Researcher: The binder, an antibody Fv, covers a mostly helical surface of an alphaproteobacterial MmcQ/YjbR family DNA-binding protein.

Target: MAVEIARVKALIATLPAVSSAPHFHRTAYRTPRKTFATLDEAGNDLNLMFDPDHRDFFCAQVPDAFSPVPGGWGRMGATRCDLAVVDEATLLSALTAAHRLAAPRTRRGPDRRA

Starting binder: VH: EVKLHQSGAELVNPGASVKISCKAPGYLSTSKLFEWVKQRPGHGLEWIGEINPKTGKTNYNEKFKDKATFTADTSSNTAYMQLSSLTSDDSAVYYCAKGNFRYWGQGTTVTVSS VL: DIELTQSPSSMYASLGERVTITCKASQDEVFFFNWFQQKPGKSPKTLIYHATKLADGVPSRFSGSGSGQDYSLIISSLEFEDMGIYYCLQRRIGTLTFGGGTKLELK

A model of the two together, with the target as the first chain:
């Protein structure tokens, strides 16, 4: 089960406060705080800016689709997603997680309106 | 349907330990984790924890971390759960699962005599 | 506390009826979501994985929907063999939680 590039972009569009910019041959997707994903349309892959816990989680759950980015970025948690293998529900979960990790920290306030 | 094979029913004394095995067929590779689940008579399903058989890494439900111990043998594709210090509350059917719960064992009934 | 609230806990339905069972997660960051059917004396059987994907050999009258915190299992036209207990399951990092179950009986 594969996810087409157009669908990847559609899924990212469902996330709040996302901007994009080109970065060499990839497109970087950002929250107001930082980049959470980069897309290589030609290479058919997506890098997710996870922490080590999320990297380990997705790599263990779906090892055919997720692997650490090589080198220092991977040691810090960056995770490659193979768009030819991943299913859409899993991809949305991964994108949502990366987006949340990149969200502005003041967003974490508890619901105090009770 | 593809199923995992669990060891047989156990009748044990309070305070004893029991070790349940769960063998997966060699062709199952959709997930690397073995999952363990408890179901007491007339009750729902309760997650005990999981083990990655390749790394030995475990993750326990906090309620069971002093009750259950997981091990695995990759050469036989078999996972084990040891339950210690048994009481009547431990009388239940115990299931293993694999592939994000796509495949289940037949269950192992543990009866702790009073 | 992390909870998965499944509704209803039991129901009666007629053959051919559309049945909907719901689960609501108490918190977000639900990464995987599954639905199971359990017959008396049997292991649970997976119906839906990844919230919407039908497991192999499961009739097409079963479907799953939802994302975030709200999930549904739908049986489009109830058949006699669909009687049993249905469970949902959420997976988060570090924990899994089953719903309390829905007993489905023929009216």
């Amino acid at each position: 089960m594969a996810v087409e590039i157009a669908r990847v972009k559609a899924l990212i569009a469902t996330l709040p406060a996302v901007s994009s910019a080109p970065h060499f041959h990839r497109t970087a997707y950002r929250t107001p705080r930082k980049t959470f994903a980069t897309l290589d349309e030609a290479g058919n892959d997506l890098n997710l800016m996870f922490d080590p816990d999320h990297r380990d989680f997705f790599c263990a759950q779906v090892p055919d689709a997720f692997s650490p980015v090589p080198g220092g970025w991977g040691r810090m948690g960056a995770t490659r997603c193979d768009l030819a293998v991943v299913d859409e529900a899993t991809l949305l979960s991964a994108l949502t997680a990366a987006h949340r990790l990149a969200a502005p920290r003041t967003r974490r306030g508890p619901d105090r309106r009770a | 349907e593809v199923k995992l094979h669990q060891s047989g029913a156990e009748l044990v004394n309070p305070g004893a330990s029991v070790k349940i095995s769960c063998k997966a067929p060699g062709y199952l590779s959709t997930s690397k984790l073995f999952e363990w689940v408890k179901q007491r008579p007339g009750h729902g399903l309760e997650w005990i924890g999981e083990i990655n058989p390749k790394t030995g890494k475990t993750n326990y439900n906090e309620k069971f971390k002093d009750k259950a111990t997981f091990t695995a043998d990759t050469s036989s594709n078999t996972a084990y759960m040891q339950l210690s210090s048994l009481t009547s509350d431990d009388s239940a059917v115990y299931y293993c699962a694999k592939g994000n719960f796509r495949y289940w064992g037949q269950g192992t009934t543990v009866t702790v005599s009073s | 506390d992390i909870e998965l609230t499944q509704s209803p806990s039991s129901m009666y339905a007629s053959l051919g009826e559309r049945v909907t069972i719901t689960c609501k997660a108490s918190q977000d960051e639900v990464f995987f979501f599954n639905w199971f059917q359990q017959k008396p004396g049997k292991s649970p059987k997976t119906l839906i994985y990844h919230a919407t994907k039908l497991a192999d050999g499961v009739p097409s009258r079963f479907s799953g929907s939802g994302s975030g915190q709200d999930y549904s299992l739908i049986i489009s036209s109830l058949e006699f063999e669909d009687m049993g207990i249905y469970y949902c399951l959420q997976r988060r990092i570090g924990t899994l939680t089953f719903g309390g179950g829905t007993k489905l009986e023929l009216k």

Modeller: All structures and binding changes here are computed, not measured. Numbering runs sequentially along each chain. Light-chain Phe31, Phe32, Arg91 and Ile93 gather around target Phe57. Light-chain Asp28 and Glu29 pair with target Arg100, while light-chain His50 and Lys53 meet target Asp87.

Researcher: So if I introduce light-chain Phe31 to Leu and Ala51 to Thr, does binding go down?

Modeller: No, predicted binding rises sharply, making this the template. The pose shifts: Leu31 keeps target Phe57 and Phe58, leaves Ala97 and gains a backbone hydrogen bond to Ser93. Thr51 grazes target Ala89, and light-chain His50 replaces Arg91 in bonding to target Gln61. Leucine may fit better, but neither change is isolated.

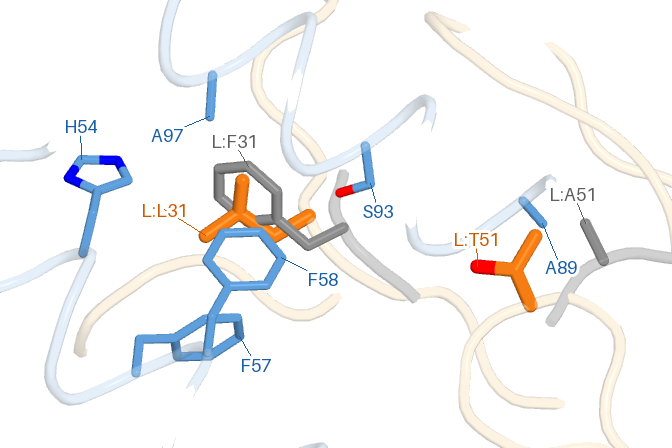
Light-chain Phe31 to Leu and Ala51 to Thr near target Phe57, Phe58, Ala89 and Ser93, with old side chains gray, new ones orange and target residues blue. Only one of the repeated predictions is pictured each time, with dashes for its possible hydrogen bonds; the text counts only contacts that most of the models share.

Researcher: Do light-chain Glu29 to Met and Val30 to Leu reduce affinity?

Modeller: Yes, predicted affinity falls steeply. Met29 still touches target Arg100, and Leu30, like valine, only brushes target Ser93. Removing a negative charge beside arginine may hurt, and light-chain His50 loses its bond to target Gln61.

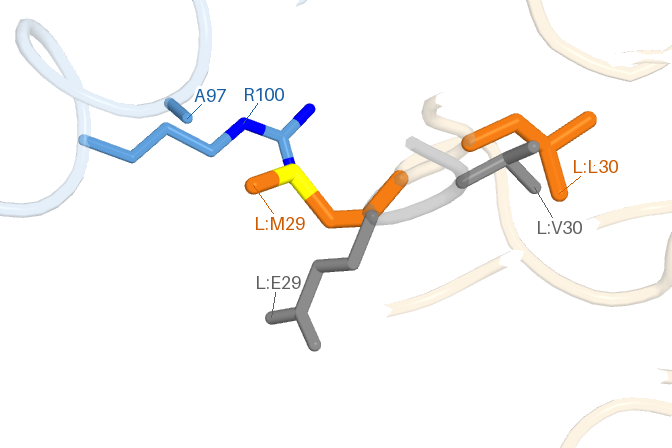
Light-chain Glu29 to Met and Val30 to Leu near target Ala97 and Arg100.

Researcher: After heavy-chain Asn100 to Ser and light-chain Ile93 to Tyr, is binding more or less avid?

Modeller: Much less avid, the model predicts. Ser100 loses asparagine's hydrogen bond to target Gln61. Tyr93 keeps isoleucine's contacts with target Asp53, His54 and Phe57 and hydrogen-bonds to Asp53, but light-chain Asp28 loses its salt bridge to target Arg100.

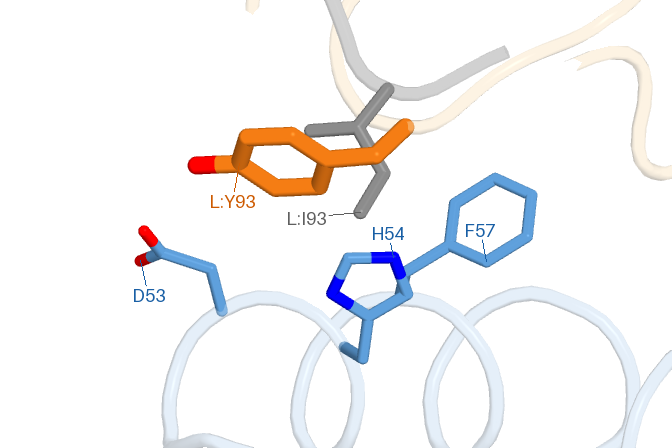
Light-chain Ile93 to Tyr beside target Asp53, His54 and Phe57.

Researcher: With light-chain Val30 to Glu and Leu31 to Tyr, does the design bind more tightly than the template?

Modeller: No, far less tightly in the prediction. Glu30 reaches target Thr96 and Ala97, and Tyr31 adds hydrogen bonds to target His54 and Arg100. These apparently cannot offset losing the light-chain Asp28 salt bridge and His50's bond to target Gln61.

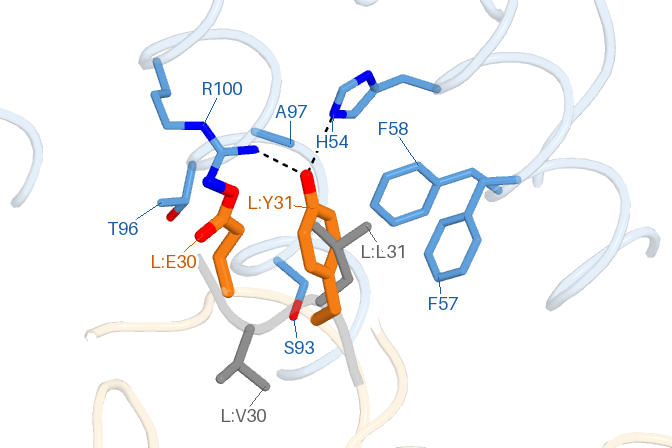
Light-chain Val30 to Glu and Leu31 to Tyr near target His54, Ala97 and Arg100.

Researcher: If I introduce light-chain Leu31 to Phe and Phe32 to Met, does binding go down?

Modeller: Yes, computed binding drops sharply. The pose shifts, with Phe31 keeping leucine's partners. Phe32 lay against target Phe57, Phe58, Gln61, Val62 and Thr90, whereas flexible Met32 only skims Gln61, probably leaving that largely hydrophobic patch underfilled.

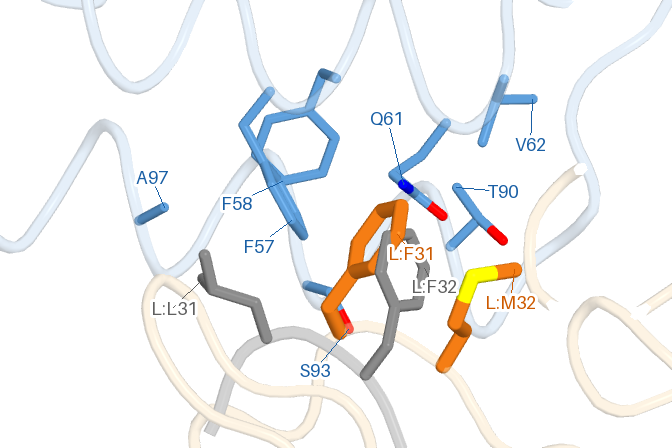
Light-chain Leu31 to Phe and Phe32 to Met near target Phe57, Phe58 and Gln61.

Researcher: Do light-chain Val30 to Thr and Phe32 to Val reduce affinity?

Modeller: Yes, modelled affinity decreases greatly. Thr30 trades a faint touch on target Ser93 for one on Arg100. Val32 retains only target Phe57, so it seems too short to span the patch.

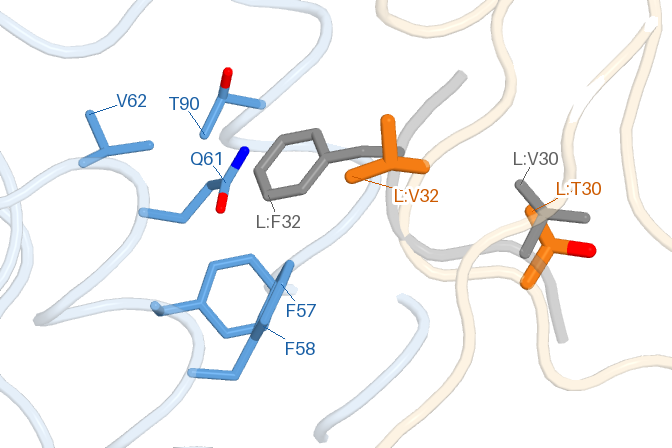
Light-chain Val30 to Thr and Phe32 to Val near target Phe57, Gln61 and Val62.

Researcher: After light-chain Leu31 to Pro and Ile93 to Thr, is binding more or less avid?

Modeller: Far less avid, by prediction. In a shifted pose, Pro31 leaves target Phe57 and Phe58 for Ala89, Thr90 and Ser93, without the backbone hydrogen bond. Thr93 keeps only target His54. Both abandon the aromatic pair, a likely cost.

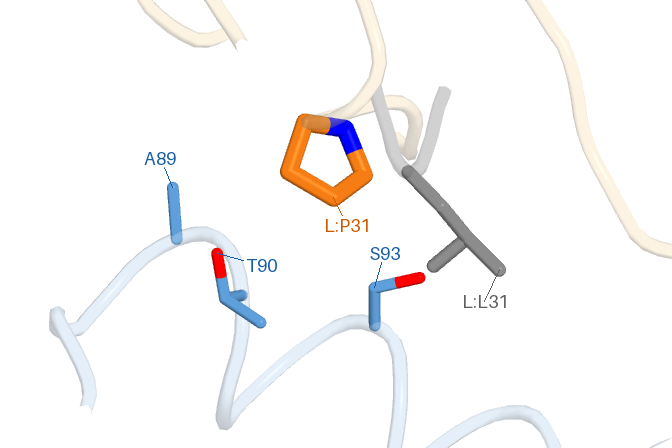
Light-chain Leu31 to Pro near target Ala89, Thr90 and Ser93, with the old binder overlaid on the new pose.

Researcher: With light-chain Val30 to Glu and Leu31 to Ser, is binding tighter than the template's?

Modeller: No, it is predicted to be much weaker. Glu30 gains a salt bridge to target Arg100 and a hydrogen bond to His54, but little Ser31 loses both target phenylalanines. Polar gains apparently do not replace that hydrophobic contact.

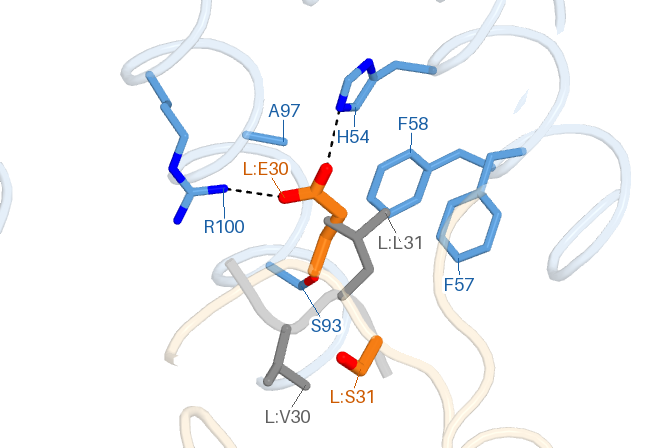
Light-chain Val30 to Glu and Leu31 to Ser near target His54, Phe57, Phe58 and Arg100.

Researcher: If I introduce light-chain Phe32 to Tyr and His50 to Phe, does binding go down?

Modeller: Yes, predicted binding drops. Tyr32 keeps only target Phe57. Phe50 covers target Gln61, Val62 and Thr90 but cannot make histidine's hydrogen bond to Gln61. The two rings may compete for space.

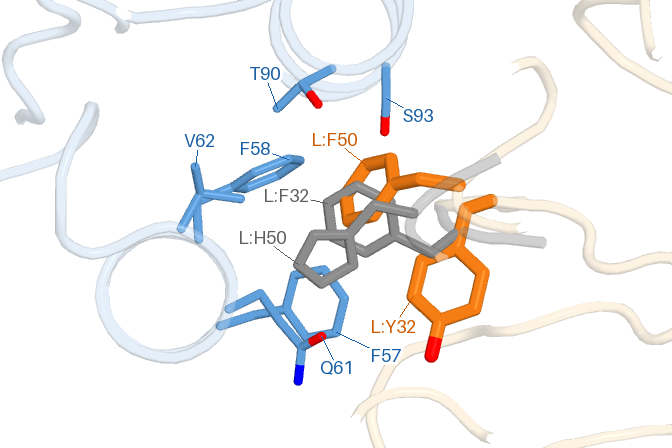
Light-chain Phe32 to Tyr and His50 to Phe near target Phe57, Gln61, Val62 and Thr90.

Researcher: Do light-chain Leu31 to Asp and Ile93 to Phe reduce affinity?

Modeller: Yes, computed affinity falls a long way. Phe93 keeps isoleucine's partners, but Asp31 retains only target Ser93; a charge probably suits the aromatic patch poorly. Target Arg100 also loses light-chain Asp28 and Glu29 and sits near the like-charged light-chain Arg92.

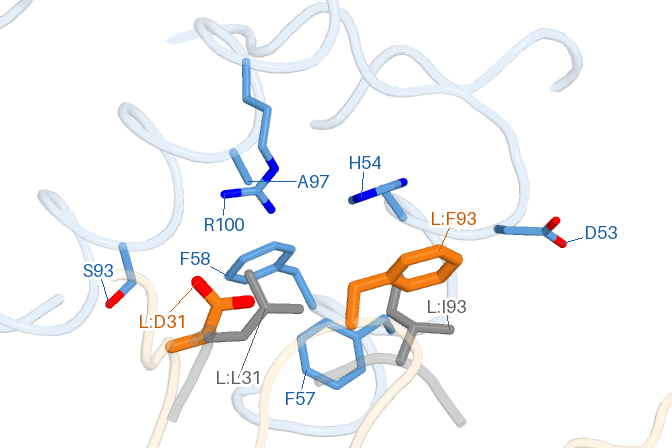
Light-chain Leu31 to Asp and Ile93 to Phe near target Phe57, Phe58, Ser93 and Arg100.

Researcher: After light-chain Leu31 to Asn and Phe32 to Leu, is binding more or less avid?

Modeller: Much less avid in the model. Asn31 keeps only the backbone bond to target Ser93, and Leu32 only target Phe57 and Gln61. Light-chain Val30 now meets both target phenylalanines, apparently without compensating.

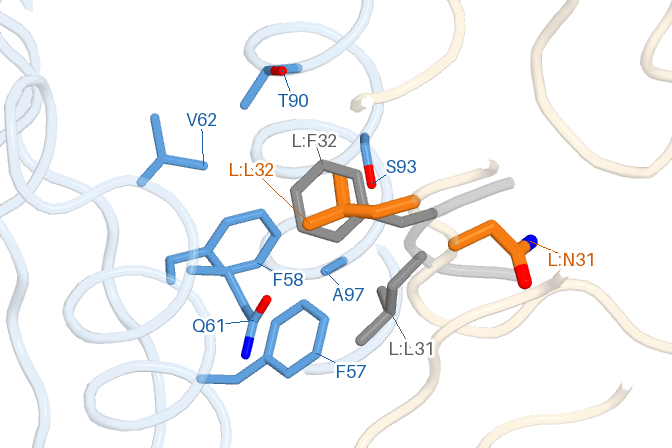
Light-chain Leu31 to Asn and Phe32 to Leu near target Phe57, Phe58, Gln61 and Ser93.

Researcher: With heavy-chain Asn100 to Ala and light-chain Glu29 to Asp, is binding tighter than the template's?

Modeller: Yes, predicted binding is tighter, and this becomes the template. Ala100 gives up the hydrogen bond to target Gln61, while the shorter Asp29 stays against target Arg100, still negatively charged. The contacts do not explain the gain.

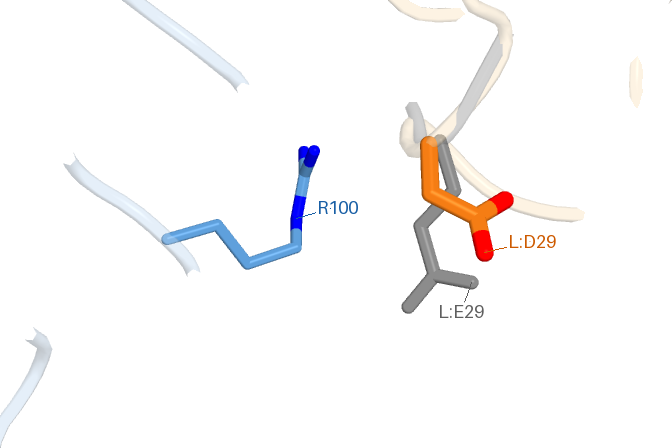
Light-chain Glu29 to Asp beside target Arg100.

Researcher: If I introduce heavy-chain Phe101 to Ser and light-chain Phe32 to Leu, does binding go down?

Modeller: No, computed binding goes up, so both changes join the template. Neither residue at heavy-chain 101 steadily touches the target. Leu32 keeps target Phe57, Gln61 and Val62 but releases Phe58 and Thr90. Heavy-chain Leu33 reaches target Ala60, and heavy-chain Lys57 pairs with target Asp56, perhaps outweighing light-chain Lys53's lost salt bridge to target Asp87. The earlier Leu32 design may have suffered from its Asn31.

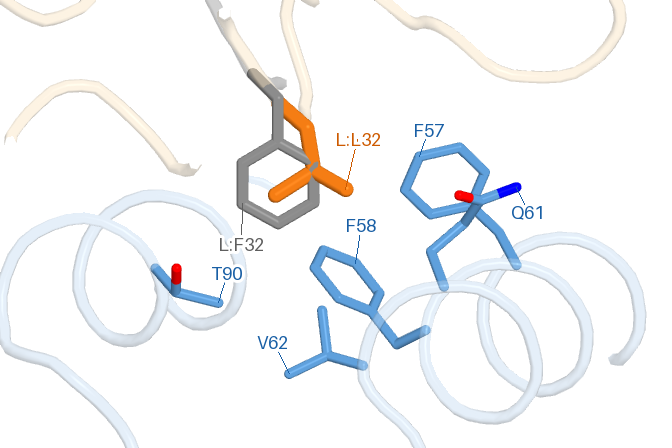
Light-chain Phe32 to Leu near target Phe57, Phe58, Gln61, Val62 and Thr90.

Researcher: Do light-chain Leu31 to Phe and Leu32 to Gly reduce affinity?

Modeller: Yes, predicted affinity plunges. Gly32, lacking a side chain, makes no lasting contact. The pose shifts, and Phe31 takes over target Gln61 and Val62 while losing His54 and the Ser93 bond. One ring seemingly cannot replace both leucines.

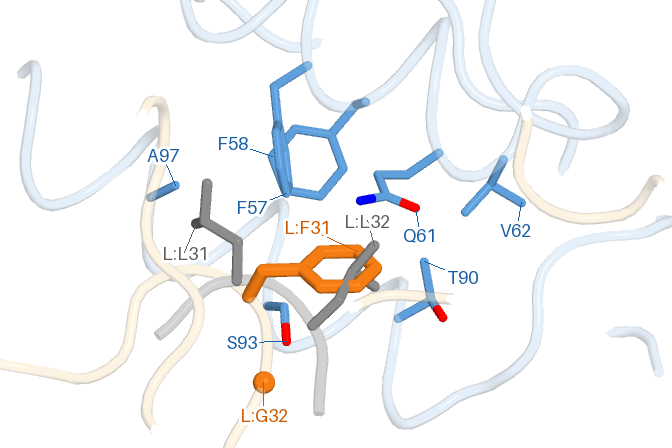
Light-chain Leu31 to Phe and Leu32 to Gly near target Phe57, Phe58, Gln61 and Val62.

Researcher: After heavy-chain Ala100 to Asn and light-chain Arg91 to Asn, is binding more or less avid?

Modeller: Apparently neither; predicted binding is about level, and the template stays. Asn100, like alanine, only grazes target Gln61. Asn91 keeps target Phe57 and replaces arginine's packing against Gln61 with a hydrogen bond, possibly an even trade.

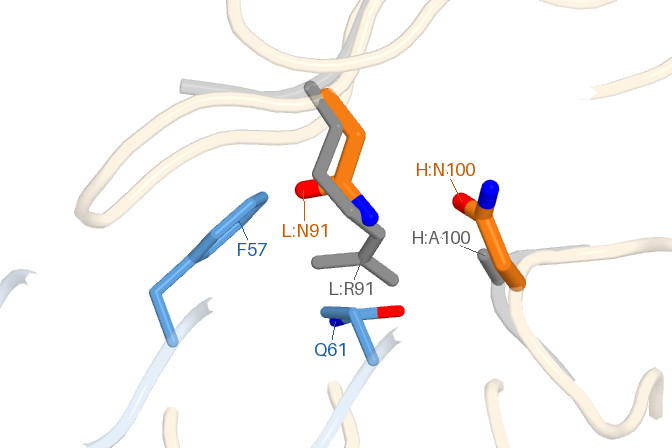
Heavy-chain Ala100 to Asn and light-chain Arg91 to Asn near target Phe57 and Gln61.

Researcher: With light-chain Lys53 to Phe and Ile93 to Asn, is binding tighter than the template's?

Modeller: No, it is predicted to be far weaker. Lys53 lay against target Asp87, and Ile93 against target Asp53, His54 and Phe57. Losing a complementary charge and a hydrophobic contact could both matter, but the new pose is too uncertain to interpret.

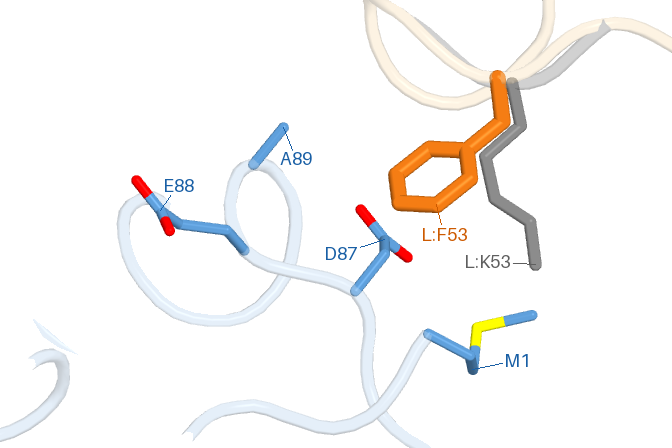
Light-chain Lys53 to Phe near target Asp87, with the variant overlaid on the earlier design's pose.

Researcher: Which design is best overall?

Modeller: The one combining heavy-chain Asn100 to Ala and Phe101 to Ser with light-chain Glu29 to Asp, Phe31 to Leu, Phe32 to Leu and Ala51 to Thr. It is predicted to bind far better than the start, with a confidently modelled interface.

Its sequence: VH: EVKLHQSGAELVNPGASVKISCKAPGYLSTSKLFEWVKQRPGHGLEWIGEINPKTGKTNYNEKFKDKATFTADTSSNTAYMQLSSLTSDDSAVYYCAKGASRYWGQGTTVTVSS VL: DIELTQSPSSMYASLGERVTITCKASQDDVLLFNWFQQKPGKSPKTLIYHTTKLADGVPSRFSGSGSGQDYSLIISSLEFEDMGIYYCLQRRIGTLTFGGGTKLELK

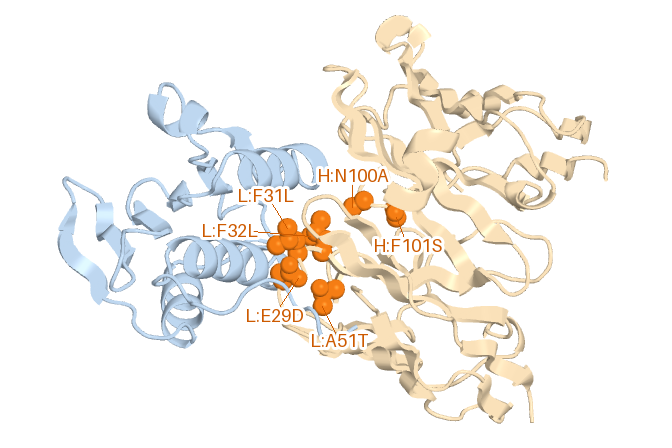
The final complex, with the target pale blue, the binder pale orange and side chains that differ from the start as orange spheres.

Researcher: What does this target want from a binder?

Modeller: Changes come in pairs, so individual preferences are inferences. The predictions favor hydrophobic cover around target Phe57 and Phe58: on the light chain, leucine at 31, leucine or phenylalanine at 32, and isoleucine at 93. Around that core, they favor light-chain Asp28 against target Arg100, light-chain His50 and Lys53 beside target Asp87, and heavy-chain Lys57 against target Asp56. They disfavor polar residues or proline at light-chain 31, very small side chains at 32, and extra hydrogen bonds that come at the expense of hydrophobic cover or the Arg100 salt bridge.